Engineer: The target is a hydrogenase formation chaperone of the HypC/HybG/HupF family; the sequence here may be one domain of it. We want to learn what improves a small three-helix binder against it.
Target sequence: MLKTTVVFDSEETKRLFLRYAIPCSMVLIRRGKVSEKTIDELKSKLMKNEKIRDDLEKIFTIAVRMLIILAKKSGKEKIDVQILHEYFWFKHVEAIEQRNTVFKDIPVQRCIVWPGVVVTDDGMVRTPIGIKKYQKDFLPDAKQGDHVVVHYGYMVEKITKKQYDKLISYYEDGNALKKFKCLVG
Starting binder sequence: SNPDRIRALLDRIRRRMRRQNVPEEYRRLLRELRRKHREDPEGLTDDDRENILFLYLYVAFAAN

Folding the sequences together gives this model.
């Protein structure tokens, strides 16, 4: 019905998408939309840098459709890293808020993307909500001082200081930080 | 989900679509979802609920 041909501009962009999407896939598993085995296999392929041939729109329907729409709106034929950032950094929080409205089994989800600075090599990260340990599965080489983004218990992307400053500024805008603190609560 | 909250969300999506230039297939999808919810408030499938969420996100971010 709404399906289009999904084209990421590279396999690396597709892998980055999966680093953002896999951490919060538990809600999809609980609903029976995908099996835990399917998610485990995707994570294994990601960790081994294997080519991803799975129908990602079927698995991560909302995220992929929104990425396609945002790419088209931006005059792009392919999903690039900028489109991933637009969606995951700034827009998918609305989906978190509406999830309780439309689904029957709705825990409050902590699928908020936070910028942070790595404090220890074993995975402690300082973010606007404090210092916590995050899984390094996707960023095994993350080191003290690195700027990163974290999502639902994982470090998902190493970012530049400029990107970190942009995200920190976004969260220090009073409305955004207040909104996210309430969700994390 | 509370059926009244879903109805309110569907009404909000409709109001937003009236003010935007959206594809006719999305207007048709919304009409179908509103009809299904009205006729059987407990009968929406997970796919229906995903479509409601998608239409909301579309009118909130993509259509503007």
């Amino acid at each position: 019905m709404l399906k289009t041909t999904v084209v990421f501009d590279s396999e690396e962009t597709k892998r980055l998408f999966l680093r953002y999407a896999i951490p919060c896939s538990m809600v999809l598993i609980r609903r029976g939309k995908v099996s835990e085995k399917t998610i485990d296999e995707l994570k294994s392929k990601l960790m081994k840098n294997e080519k991803i041939r799975d129908d990602l729109e079927k698995i991560f329907t909302i995220a992929v459709r929104m990425l396609i729409i945002l790419a088209k709106k931006s005059g792009k034929e392919k999903i690039d890293v900028q489109i991933l950032h637009e969606y995951f950094w700034f827009k998918h929080v609305e989906a978190i808020e509406q999830r309780n409205t439309v689904f029957k089994d709705i825990p409050v989800q902590r699928c908020i993307v936070w910028p942070g600075v790595v404090v220890t090599d074993d995975g402690m990260v300082r973010t606007p909500i404090g210092i916590k340990k995050y899984q390094k599965d996707f960023l095994p080489d993350a080191k003290q001082g690195d700027h990163v983004v974290v999502h639902y218990g994982y470090m998902v992307e190493k970012i530049t200081k400029k990107q970190y400053d942009k995200l920190i500024s976004y969260y220090e805008d009073g409305n955004a930080l207040k909104k996210f603190k309430c969700l994390v609560g | 989900s509370n059926p009244d909250r879903i109805r309110a969300l569907l009404d909000r999506i409709r109001r937003r679509m009236r003010r935007q230039n959206v594809p006719e297939e999305y207007r048709r999808l919304l009409r179908e979802l509103r009809r299904k919810h009205r006729e059987d408030p407990e009968g929406l499938t997970d796919d229906d609920r995903e479509n409601i969420l998608f239409l909301y996100l579309y009118v909130a971010f993509a259509a503007n």
How does the starting design sit?

Analyst: Mostly through its third helix, which lies against two target helices. Binder L53, F54, L57 and Y58 cover a largely greasy strip that includes target I62, M66, I69 and A95. Binder R49 H-bonds to the backbone of target V102, and binder E50 forms salt bridges with target R31 and K33. Near the binder's C-terminus, the backbones of F61, A62 and N64 H-bond to target K73. Helices 1 and 2 add little: I6 meets target T101, and Y26 meets target L2. Structures and shifts in binding alike are computed predictions, with no measurement behind them.

Engineer: The starting design is our first reference. Round one is a single mutation in helix 3, L57F. What happens?

Analyst: L57F is expected to leave affinity about unchanged, so the reference stays. Leucine already touches target M66, E94 and A95; phenylalanine keeps all three and adds Q98. Nearby contacts shuffle, with E50 gaining target T61 but losing its packing on K33. The larger ring seems tolerated rather than rewarded.

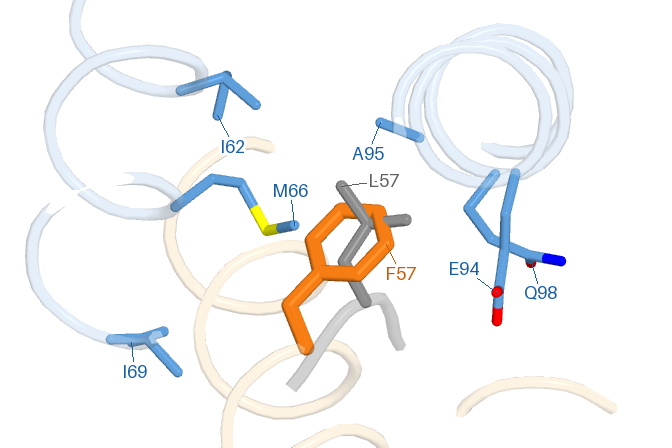
Close-up of L57F, old side chain gray and new one orange, near target residues M66, E94, A95 and Q98 in blue. Throughout, dashed lines are the polar contacts of just the one model drawn; the text goes by what most predictions agree on, which may be fewer bonds.

Engineer: The next round pairs L57F with N51D, also in helix 3. Does the pair differ?

Analyst: Again, N51D/L57F is predicted to make no real difference to affinity, and the reference is kept. N51 only grazes target M1 and R65, whereas D51 forms a salt bridge with R65, as opposite charges can. That added bridge brings no predicted gain here, perhaps because it sits near the surface, though the contacts can't confirm that.

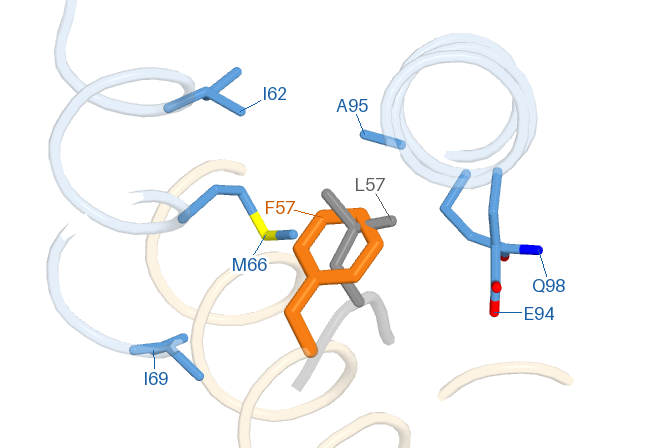
Close-up of L57F from the N51D/L57F pair, near target residues M66, A95 and Q98.

Engineer: Now L53M/Y58I, two more helix 3 positions. How does it rank?

Analyst: L53M/Y58I is expected to reduce affinity, so it is dropped. M53 loses target I62 but keeps Q98 and picks up A95, R99 and V102. I58 still rests on target I69, as Y58 does. The contact list doesn't explain the loss, and the two mutations can't be separated.

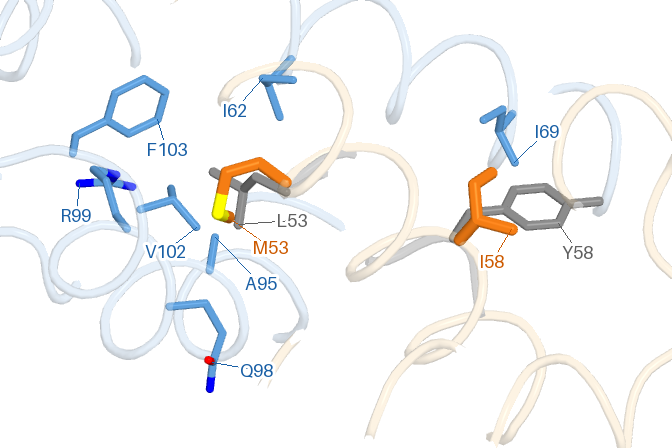
Close-up of L53M/Y58I, with target residues I62, I69, Q98 and V102 among those drawn.

Engineer: R49K/F54M/Y56F changes three helix 3 residues at once. What is the outcome?

Analyst: Affinity is expected to fall with R49K/F54M/Y56F, and the reference holds. K49 still touches target V102 and F103 but loses arginine's H-bond to the V102 backbone. M54 trades target I69 for I62, and F56 gives up the H-bond to target E94. Fewer polar links may contribute, but no single mutation can be blamed.

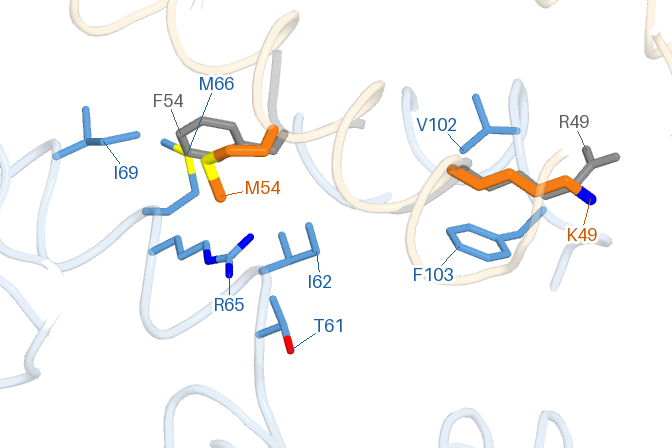
Close-up of F54M and R49K, with target residues R65, M66, V102 and F103 among those drawn.

Engineer: Away from helix 3, we have R5K/L9F in helix 1 and E25W in helix 2. What do they do?

Analyst: R5K/L9F/E25W is predicted to have a neutral effect, so nothing carries forward. F9 makes fuller contact with target Q98, T101 and V102, which L9 only brushes. W25 now rests on target M1 and L2, while K5 grazes T101 just as R5 does. Extra aromatic surface at this edge doesn't appear to buy affinity.

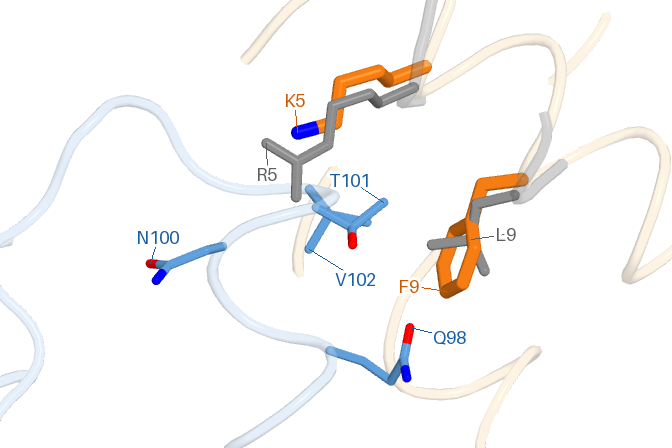
Close-up of L9F and R5K, near target residues Q98, T101 and V102.

Engineer: S1H/F54W is next: one mutation at the N-terminus, one in the middle of helix 3. Verdict?

Analyst: The prediction is reduced affinity for S1H/F54W, and the reference remains. H1 brushes target V102 and K104, where S1 has no steady contact. W54 keeps target R65, M66 and I69 and even adds I62. Tryptophan's bulk may suit this spot less well than phenylalanine, though the contacts don't show it directly.

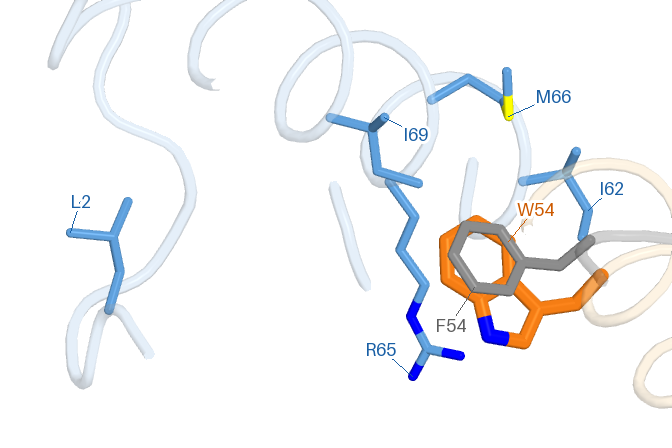
Close-up of F54W, near target residues I62, R65, M66 and I69.

Engineer: What about E25T/L53H/F61P, spanning helices 2 and 3?

Analyst: E25T/L53H/F61P is expected to reduce affinity greatly, and it is rejected. The model no longer settles on a trustworthy placement, so there are no new contacts to read. In the reference, L53 touches target I62 and Q98, while F61 sits against K91 and E94. Proline often disrupts a helix, which may matter at position 61, but the cause isn't isolated.

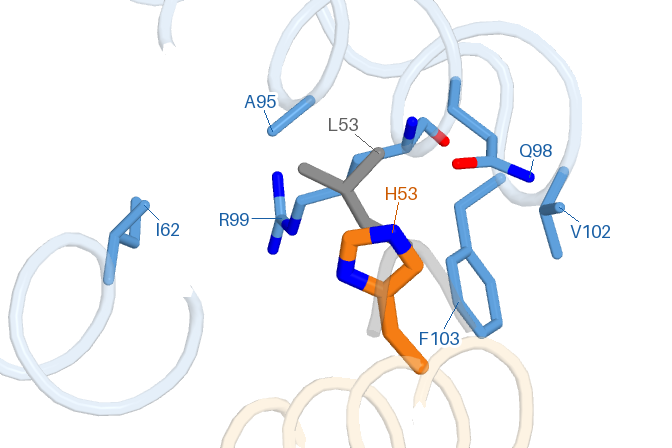
Close-up of L53H, with target residues I62, Q98, V102 and F103 among those drawn.

Engineer: N2Q/N51D/L57F adds a helix 1 mutation to an earlier pair. Does that change the picture?

Analyst: N2Q/N51D/L57F is expected to enhance affinity and becomes the new reference. N2 has no steady target contact, but Q2 H-bonds to the backbone of target T101. D51 again pairs with target R65, and F57 rests on M66, A95 and Q98. Because N51D/L57F alone is neutral, N2Q seems to tip the balance, plausibly through its longer polar side chain.

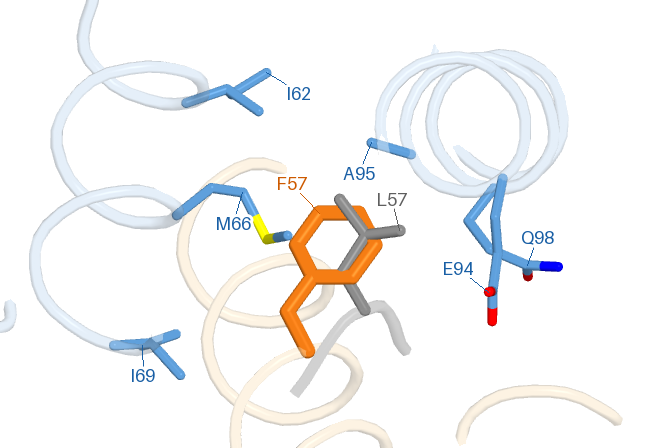
Close-up of L57F from N2Q/N51D/L57F, near target residues M66, A95 and Q98.

Engineer: On that new reference, we try L29Y in helix 2 with A60K in helix 3. Result?

Analyst: L29Y/A60K is predicted to enhance affinity, so both mutations carry forward. Y29 keeps leucine's contact with target L2. A60 touches nothing steadily, while K60 forms a salt bridge with target E94, a natural match of charges. Y56 loses its H-bond to that same E94. The round doesn't show how the gain divides between the two.

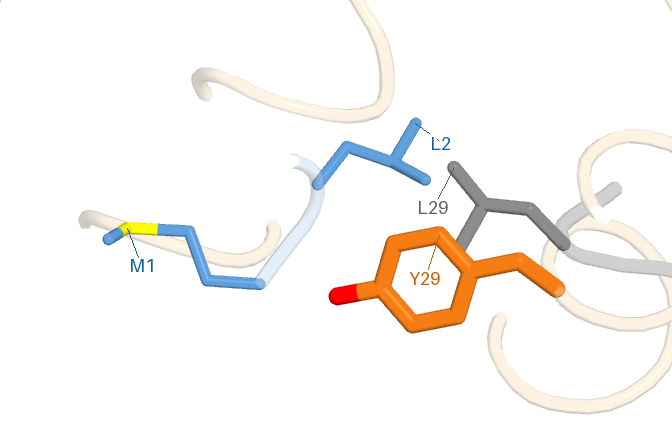
Close-up of L29Y, near target residues M1 and L2.

Engineer: I6W/Y29R/L53Q then touches all three helices. How does it fare?

Analyst: A large drop in affinity is expected from I6W/Y29R/L53Q, and the reference stands. W6 still meets target V102, and R29 still meets L2. L53 touches target I62, Q98, R99 and V102, but Q53 keeps only R99. A polar side chain probably suits that partly greasy pocket poorly, though three mutations share the result.

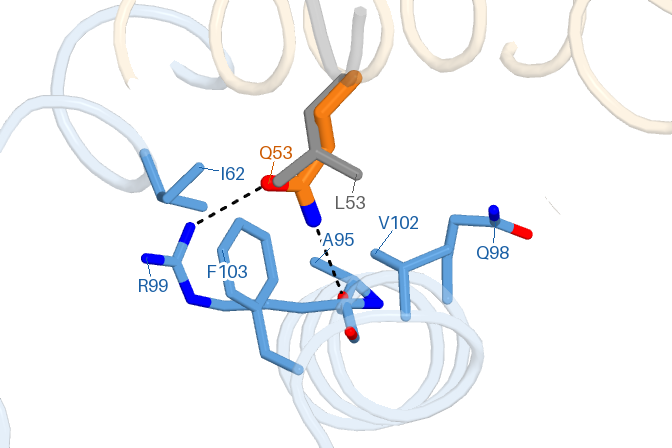
Close-up of L53Q, with target residues I62, Q98, R99 and V102 among those drawn.

Engineer: And I6V/Y26P/L53E, again across the three helices?

Analyst: I6V/Y26P/L53E is also expected to reduce affinity strongly, so it goes no further. The whole binder shifts on the target. V6 keeps V102 and adds F103, but P26 loses target L2. E53 gains a salt bridge with target R99 while giving up I62, Q98 and V102. One new charge pair evidently doesn't offset the combined changes.

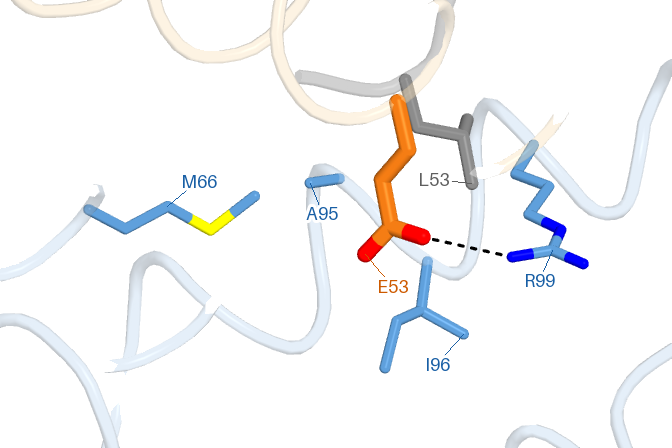
Close-up of L53E, the old binder laid onto the new pose, near target residues A95, I96 and R99.

Engineer: V59T is a lone mutation in helix 3. What does it do?

Analyst: V59T is expected to enhance affinity, and it joins the reference. Neither V59 nor T59 has steady contact with the target. Elsewhere, Q2 gains target V102 and Y58 rests on I69 and K72, while L9 loses T101. These small shifts don't establish a reason.

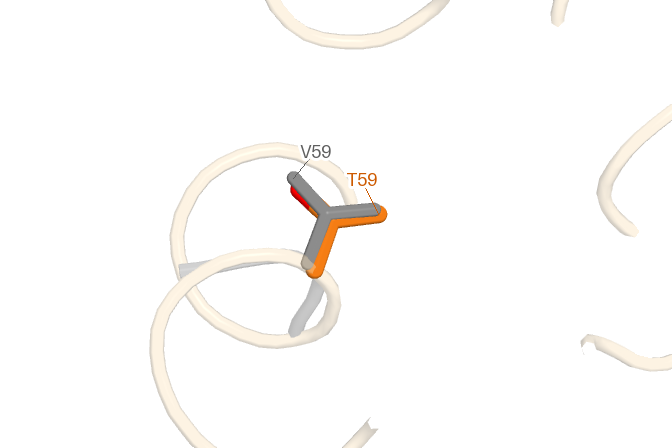
Close-up of V59T, with no target residue close enough to be drawn.

Engineer: With T59 in place, consider L53W/Y58K in the same helix. Better or worse?

Analyst: Much worse: L53W/Y58K is expected to reduce affinity sharply, and the reference is unchanged. W53 keeps target Q98, R99, V102 and F103 but loses I62. K58 still touches I69, yet its positive charge now lies close to that of target K72. Repulsion there is a likely contributor, though L53W may matter too.

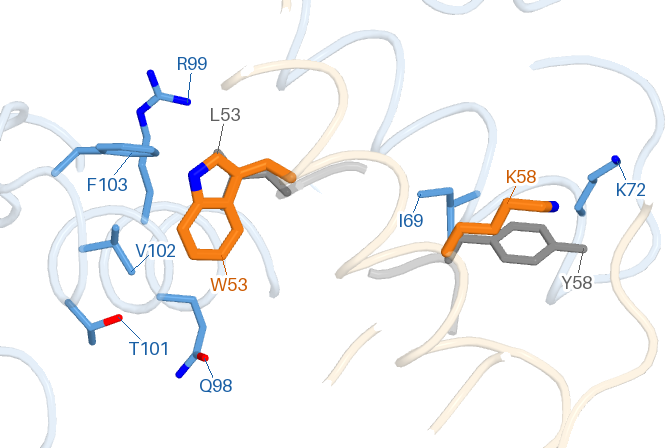
Close-up of L53W/Y58K, with target residues I69, K72, Q98 and V102 among those drawn.

Engineer: Y29E/Y58I swaps out two tyrosines, in helices 2 and 3. What follows?

Analyst: Y29E/Y58I is predicted to cost a great deal of affinity, so both tyrosines stay. Y29 H-bonds to the backbone of target M1 and rests on M1 and L2; E29 merely grazes M1. I58 keeps target I69 but loses K72. Losing the aromatic contact at position 29 may hurt, but the pair leaves the shares unknown.

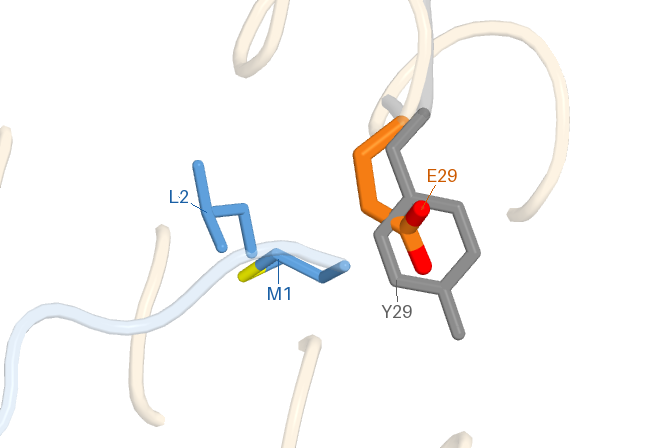
Close-up of Y29E, near target residues M1 and L2.

Engineer: Q2S/L9I in helix 1 is combined with R49Y in helix 3. Outcome?

Analyst: Q2S/L9I/R49Y is expected to reduce affinity, and it is set aside. S2 loses both the contact with target V102 and the H-bond to the F103 backbone. I9 grazes the same residues as L9. Y49 still touches V102 and F103 but, like K49 earlier, lacks arginine's H-bond to the V102 backbone. Those lost polar links may explain the drop.

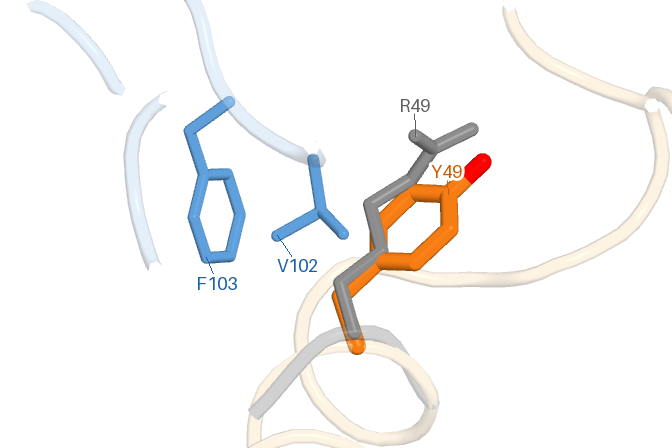
Close-up of R49Y, near target residues V102 and F103.

Engineer: D46H/F54M changes both ends of the helix 3 contact. How does it do?

Analyst: Affinity is expected to drop heavily with D46H/F54M, and the reference survives. D46 has a salt bridge with target R31; H46 touches R31, K33 and F103 without one. M54 keeps R65 and gains I62 but loses target L2, T4 and I69. The lost charge pair is a plausible factor, alongside the lost aromatic ring.

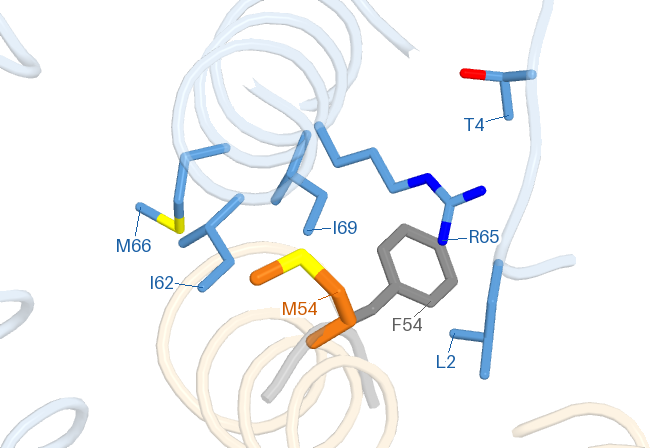
Close-up of F54M, with target residues L2, T4, I62, R65 and I69 among those drawn.

Engineer: Then there is L9D/F54H/F61I, one mutation in helix 1 and two in helix 3?

Analyst: L9D/F54H/F61I is expected to reduce affinity by a wide margin, so none is kept. D9 gains H-bonds to target Q98 and T101. H54 loses T4, and I61 gives up M66 and K91 while adding L70. Swapping phenylalanine's greasy ring for more polar histidine may be part of it, but the effects are entangled.

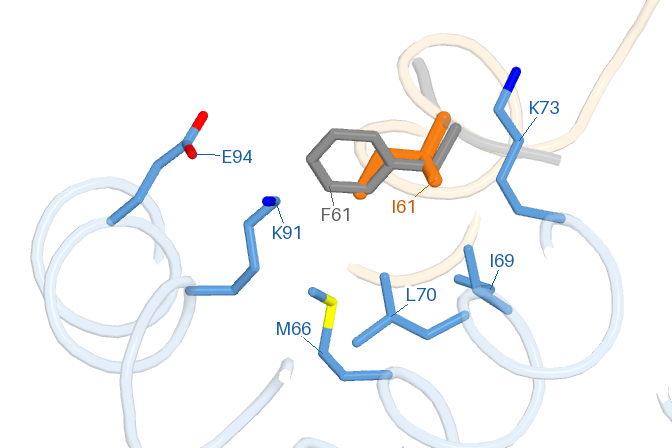
Close-up of F61I, with target residues M66, I69, L70, K73 and K91 among those drawn.

Engineer: F54Y tests position 54 alone. What does it show?

Analyst: F54Y is expected to leave affinity essentially as it is, so the reference stays put. Y54 touches the same target residues as F54: L2, T4, R65 and I69. The similar aromatic ring is probably what counts, and the added hydroxyl brings no evident benefit.

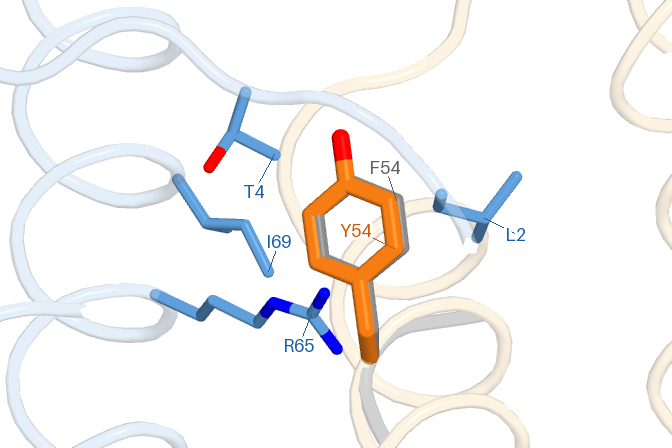
Close-up of F54Y, near target residues L2, T4, R65 and I69.

Engineer: So which design finishes on top?

Analyst: The reference from V59T, which carries N2Q/L29Y/N51D/L57F/V59T/A60K relative to the start. Its affinity is predicted to be far better than the starting design's.
Final binder sequence: SQPDRIRALLDRIRRRMRRQNVPEEYRRYLRELRRKHREDPEGLTDDDREDILFLYFYTKFAAN

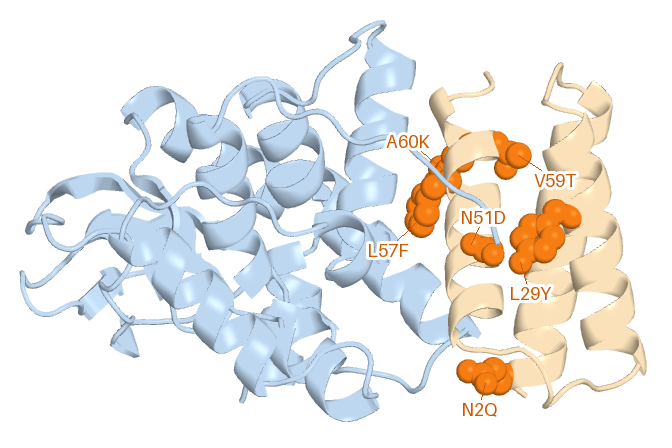
The whole final complex, target pale blue and binder pale orange, with side chains that differ from the start as orange spheres.

Engineer: What does this target want from a binder?

Analyst: The predictions favor a third helix that carries the interface. Position 53 favors leucine, against target I62 and V102; every round replacing it does worse, though always with other mutations. Position 54 favors a phenylalanine-sized aromatic: tyrosine matches it, while rounds with methionine, tryptophan or histidine fall behind. Tyrosine at 58 also looks worth keeping, and a lysine there risks repulsion from target K72.

Around that core, charges should be complementary. Acids at 46, 50 and 51 face target R31, K33 and R65, and lysine at 60 faces target E94, though a new salt bridge alone doesn't guarantee a gain. Arginine at 49 is favored for its H-bond to the V102 backbone. At the edges, glutamine at 2 and tyrosine at 29 reach target backbone, and the rounds that replace them lose ground. Prolines within the helices are best avoided, as both rounds containing one fare very badly. The benefit of threonine at 59 remains unexplained.